The binder, a nanobody, covers a surface of a gammaproteobacterial conserved domain protein where hydrophobic strand residues meet loops bearing prolines and polar and charged side chains.

Target sequence: MYTALPVRHPFRNKRPMMTGREGVTRYRLIFTPGPLPHPDLIRELNAWRSIIRMLGLNGCDPQRYGGLAYGNVSLRLPDGGIRFLISGTQTGGRMHLTADDYCEVHGFDLETNRLEARGPIPPSSEALTHAAVYRADPAWHCVMHAHSPEIWRHAGTLGLRTTAPEIEYGTPAMALAVAALATKPGVPLIAMLGHSDGVIAYGGTVDATARILITYLAEALQLDDSSTAGQPATTP

Starting binder sequence: QLQLVESGGGLVQAGGSMRLSCAASGTITDFLMGWHRQAPGKQRELVAKIMGDYASYDDSVKGRFTISRDNTKNTVYLQMNSLKVEDTAVYYCAALDIDDSNRVYWGQGTQVTVSS

Backbone model:
Amino acid sequence: MYTALPVRHPFRNKRPMMTGREGVTRYRLIFTPGPLPHPDLIRELNAWRSIIRMLGLNGCDPQRYGGLAYGNVSLRLPDGGIRFLISGTQTGGRMHLTADDYCEVHGFDLETNRLEARGPIPPSSEALTHAAVYRADPAWHCVMHAHSPEIWRHAGTLGLRTTAPEIEYGTPAMALAVAALATKPGVPLIAMLGHSDGVIAYGGTVDATARILITYLAEALQLDDSSTAGQPATTP
Amino acid sequence: QLQLVESGGGLVQAGGSMRLSCAASGTITDFLMGWHRQAPGKQRELVAKIMGDYASYDDSVKGRFTISRDNTKNTVYLQMNSLKVEDTAVYYCAALDIDDSNRVYWGQGTQVTVSS
């Protein structure tokens, strides 16, 4: 087991924290190469992830988000602790993943923007936001981050909890805001207003989490249809 | 900024072998290194990747291709055995910095053509 930090100075990184100079903010990653997770642990998550990808909630579109892949999924390990498995960096656009595309997060600190991971691939750039949900309540066993312009633009009407628009993607403030919201009862779906189209669903099971995304996508599509249904046809 | 240069491509008969090399302009120890390929009219696809000593492969090449790295030479290799016509593609080396997952460095590519 990697116990990486006991012999390091507690107030210093081995690497500087990257802050938004290139327009991307990220957590401090302490990553150790390691073996893939056992495939049985991710089988159900990966099957539902494939459906989420087919729906475009995970993906890669050359004309959106600078062409970067979007979306990531995770599940809490069944050891009663805080460890979780998460999809790796730049995997959102691939139609099918395998256990080689997941890694284990075994430690994190939201307040210092730090995350410790091990596996065959580095974790998603959004892993700290997943960690925030798992810290908020031991009942949460699955997290799915997606992009849905449909859900996102209707967040208020759908009654979703939201993070403030001033809170940027990939920051400690985003992780803390998500954690605070994930401790409250209500629909387990958050719209991240400082992160265009970004939504995060969580749940007690993989199945329930995926169904939240699918259900709310359908609700958002109904609202799109309703907003045009009340307008009279315009003709000269 | 890390620069990657592929070499070793060319024409080979089906059933044959070929080794590709990817020379990096700097240290690759802390990078996820990979080989991708793009056949005409197809999207670029991951073929193999390696992080530390942990390699993984697309199912279409498992058992035939081997990725390896030599950190002292800042070089990554792809050994390709039992080549098939469907392996014909431009092969690209890629490096992903583990500290900046949005930054991927790409080589220019090297053509591999497998004749029947």

Residues are numbered sequentially along each chain, not by an antibody scheme. All structures and outcomes are computed predictions about the interface, not measurements. Each design is compared with the parent, the best binder up to that point.

Asn102→Asp alters a CDR3 residue that rests against target Leu68. Were the binder to take on this substitution, the predicted result would be improved binding. Asp102 keeps that contact and adds a salt bridge to target Arg26, while binder Met51 gains contact with target Pro120. The benefit probably comes from adding a complementary charge with little change in size. This design becomes the parent.

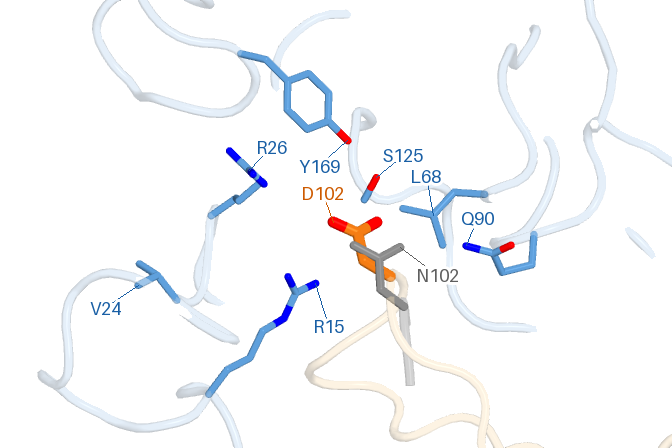
Asn102→Asp, with the old side chain in gray, the new one in orange, and target residues including Arg26 and Leu68 in blue. The close-ups each come from a single predicted structure, whose polar contacts are dashed; the text goes by what most predictions agree on, which may be fewer bonds.

In CDR2, Met51→Phe replaces a side chain lying against target Phe31, Pro33, Pro120 and Pro122. If it were made, binding would probably be severely compromised. No reliable binding pose emerges, which suggests that a rigid ring fits this hydrophobic patch less readily than flexible methionine.

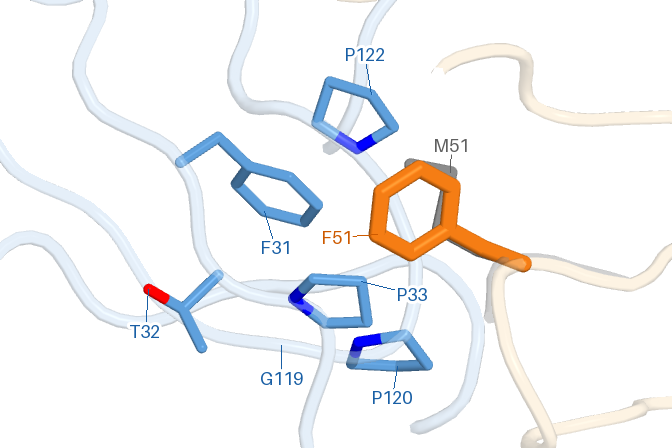
Met51→Phe laid onto the parent's pose, beside target Phe31, Pro33, Pro120 and Pro122.

Asp97→Asn removes the charge from a CDR3 residue with no consistent target contact. With it, the modelled association seems to deteriorate. The binder shifts position, but Asn97 also lacks a steady partner, so the contacts do not explain the loss.

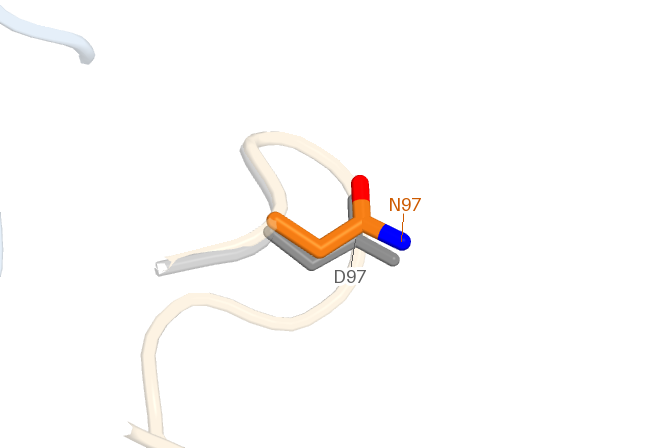
Asp97→Asn, with the parent laid onto the new pose and no target residue near enough to draw.

Tyr54→Trp enlarges a CDR2 ring that lies on target Pro33, Gly34, Pro35 and Pro120. With this substitution, the design likely ranks far below the parent in predicted binding. It cannot be placed on the target with confidence. Aromatic rings pack well against proline, but the larger indole may not fit here.

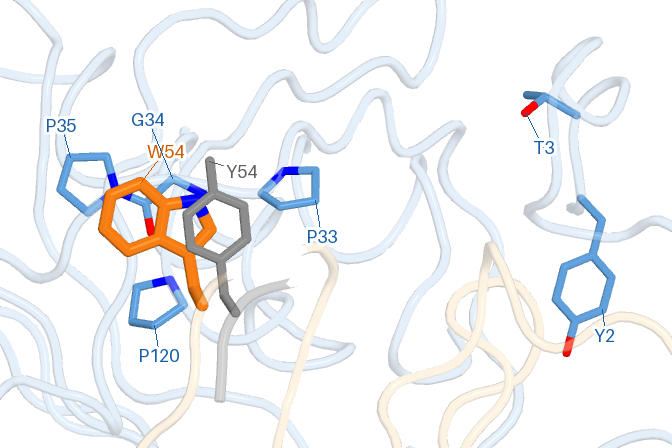
Tyr54→Trp, with target Pro33, Gly34, Pro35 and Pro120.

Leu96→Ile reshapes a CDR3 side chain touching target Thr89 and Gln90. Were the binder to adopt it, the expected result would be a large improvement in binding. Ile96 touches the same residues in a shifted pose, so the contacts alone do not explain the gain. Branching nearer the backbone may steady the loop or tighten its fit. This design is the new parent.

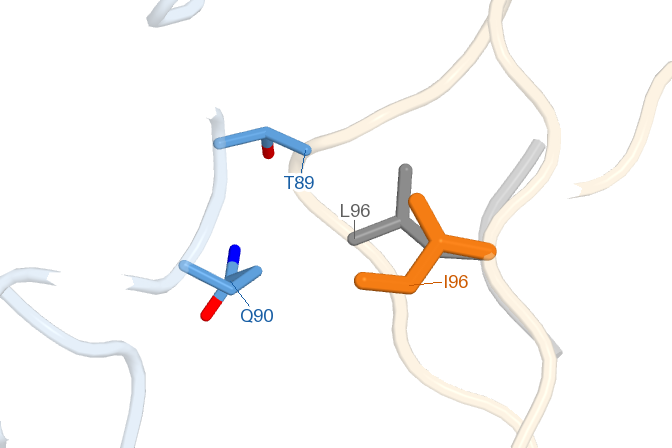
Leu96→Ile, with target Thr89 and Gln90.

Asp102→Ala truncates the CDR3 residue that now pairs with target Arg26, touches Leu68 and hydrogen-bonds to Ser125 and Tyr169. If this substitution were made, computed binding would probably be greatly weakened. Ala102 touches only target Val24, and the altered pose brings binder Lys49 near the like charge of target Arg94. The carboxylate's polar contacts appear to anchor the loop.

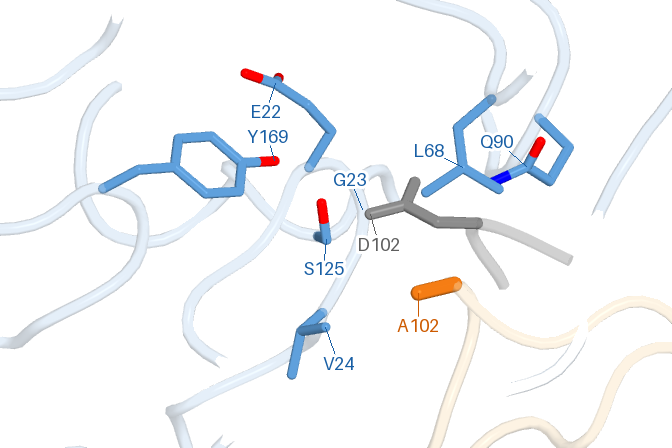
Asp102→Ala, with target Val24, Leu68, Ser125 and Tyr169.

Met51→Phe recurs on the Ile96 parent, where methionine still meets target Phe31, Pro33, Pro120 and Pro122. With it, the predicted association seems to deteriorate sharply. Phe51 reaches the same residues, but the binder moves and its Lys49 approaches target Arg94. The ring may fit only at a cost to the surrounding interface.

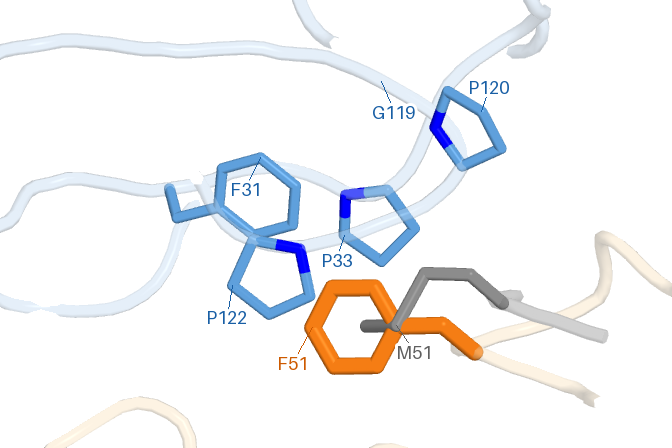
Met51→Phe, with target Phe31, Pro33, Pro120 and Pro122.

In the binder's CDR1, Phe31→Trp enlarges a residue with no persistent target contact. With this substitution, the design likely ranks alongside the parent in modelled binding. Trp31 finds no steady partner either, which may explain the tolerance, although the pose changes and binder Asp102 now packs against target Tyr169. The parent is retained.

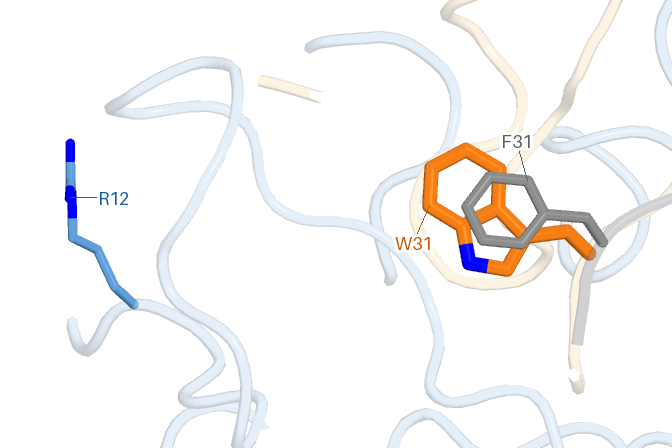
Binder Phe31→Trp, with target Arg12.

Asp99→Glu lengthens a CDR3 side chain that forms salt bridges with target Arg8 and Arg12. Were the binder to take it on, predicted binding would be essentially unchanged. In the shifted pose, Glu99 holds no lasting contact, and binder Asp102 packs against target Tyr169. Those particular salt bridges thus seem dispensable. The substitution is not carried forward.

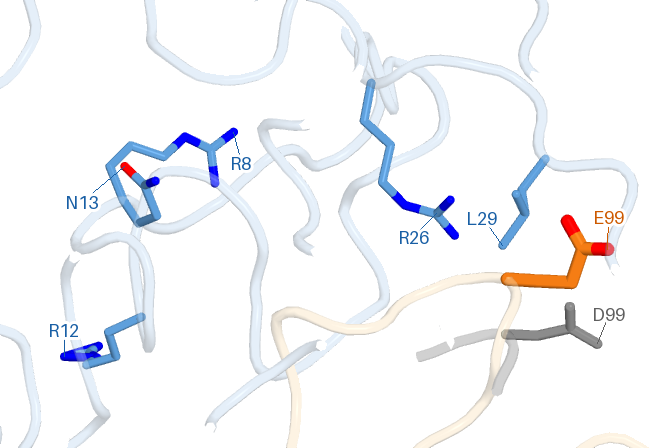
Asp99→Glu, with target Arg8, Arg12 and Arg26.

Asp99→Ser makes the same partner of target Arg8 and Arg12 small and neutral. If it were made, modelled binding would probably be compromised. Like glutamate, serine shifts the pose and makes no steady contact. The difference between them suggests that negative charge near these arginines helps even without a fixed salt bridge.

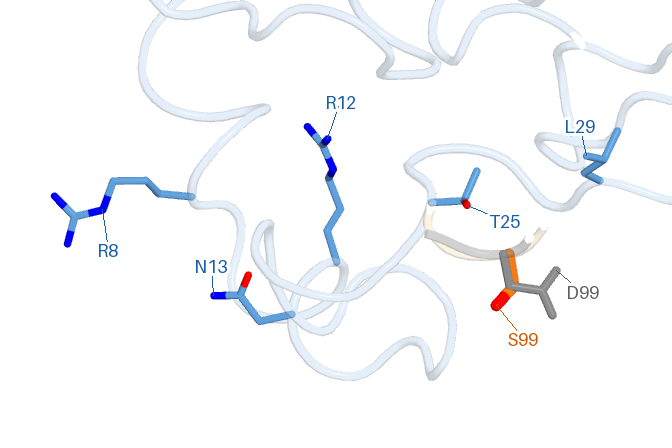
Asp99→Ser, with target Arg8, Arg12 and Asn13.

Phe31→Glu puts a charge at the binder's CDR1 position where phenylalanine has no regular partner. With it, the computed association seems to deteriorate markedly. The binder settles differently: Glu31 meets target Pro10 and Phe11, binder Leu2 meets Phe11, and binder Thr27 meets Pro10. Added contacts need not mean a better interface. Since tryptophan is tolerated, an aromatic residue here may support the binder's loop conformation.

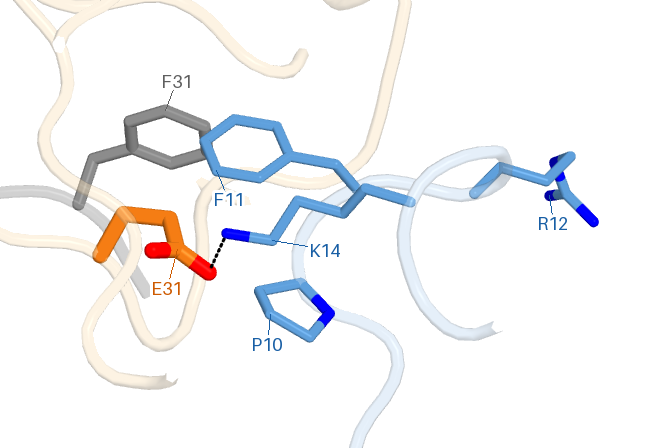
Binder Phe31→Glu, with target Pro10, Phe11, Arg12 and Lys14.

Met51→Trp places the largest side chain at the CDR2 position facing target Phe31, Pro33, Pro120 and Pro122. With it, the design likely ranks far below the parent in predicted binding. No dependable pose is found. Together with the phenylalanine designs, this suggests that the site has too little room for a bulky ring.

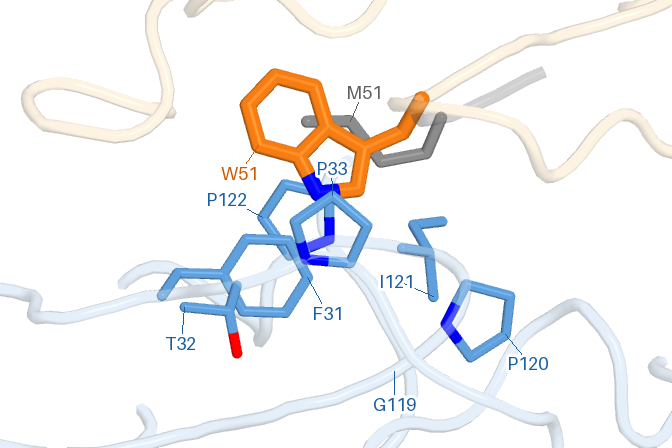
Met51→Trp, with target Phe31, Pro33, Pro120 and Pro122.

Thr27→Ile removes the hydroxyl from a CDR1 residue that does not consistently touch the target. Were the binder to adopt it, little change in binding would be expected. The pose moves, but Ile27 also stays unengaged, presumably leaving its added hydrophobic surface unused. The parent keeps threonine.

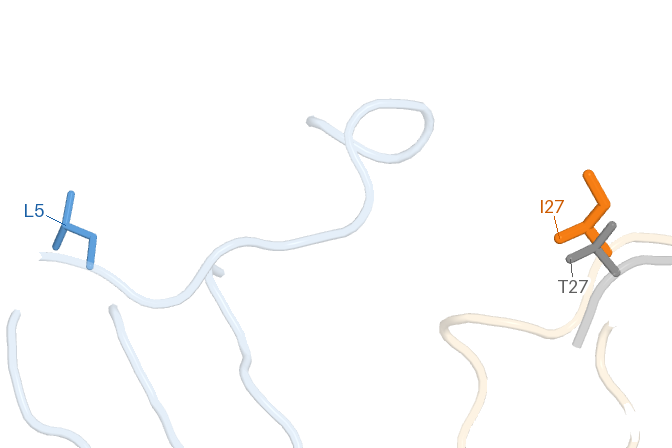
Thr27→Ile, with target Leu5.

Ser101→Leu alters a CDR3 residue whose side chain touches and hydrogen-bonds to target Thr89, alongside backbone hydrogen bonds to Thr89 and Gln90. If this substitution were made, predicted binding would probably be improved. In an adjusted pose, Leu101 keeps the backbone bonds and nestles against target Leu29, Thr89, Pro122 and Ser125. The added packing apparently outweighs the lost hydroxyl bond, and the substitution is kept.

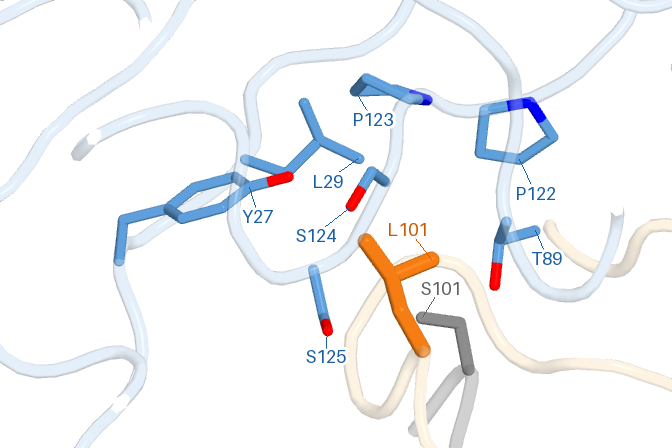
Ser101→Leu, with target Leu29, Thr89, Pro122 and Ser125.

The best design overall carries Leu96→Ile + Ser101→Leu + Asn102→Asp, all in CDR3. It ranks far above the starting binder, and its interface is predicted with confidence.

Final binder sequence: QLQLVESGGGLVQAGGSMRLSCAASGTITDFLMGWHRQAPGKQRELVAKIMGDYASYDDSVKGRFTISRDNTKNTVYLQMNSLKVEDTAVYYCAAIDIDDLDRVYWGQGTQVTVSS

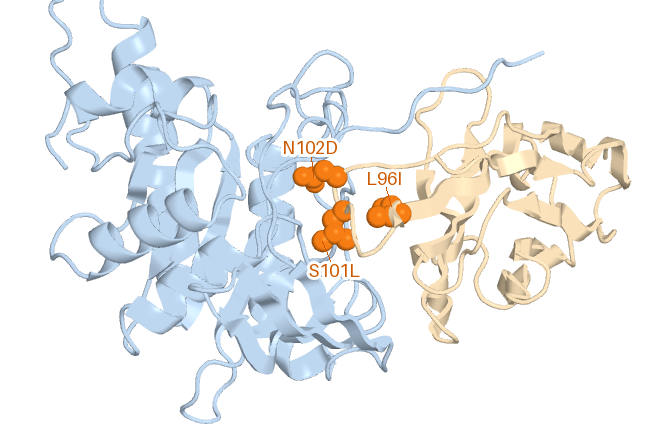
The whole final complex, with the target in pale blue, the binder in pale orange, and the side chains that differ from the start as orange spheres.

The predictions favor a binder that holds this target mainly through CDR3 and CDR2. In CDR3, they favor β-branched Ile96 against target Thr89 and Gln90, and hydrophobic Leu101 reaching target Leu29 and Pro122. They also favor aspartate at 102, which in the final complex hydrogen-bonds to target Ser125 and Tyr169, while binder Asp100 pairs with target Arg15 and Arg26. In CDR2, flexible Met51 and the single ring of Tyr54 suit the proline-rich patch around target Pro33. Binder Lys49 pairs with target Asp101, and binder Ile98 rests on target Phe31 and Pro122, though neither position is varied here.

The predictions argue against aromatic residues at binder position 51, tryptophan at 54, glutamate in place of the ring at 31, and loss of negative charge at 97, 99 or 102.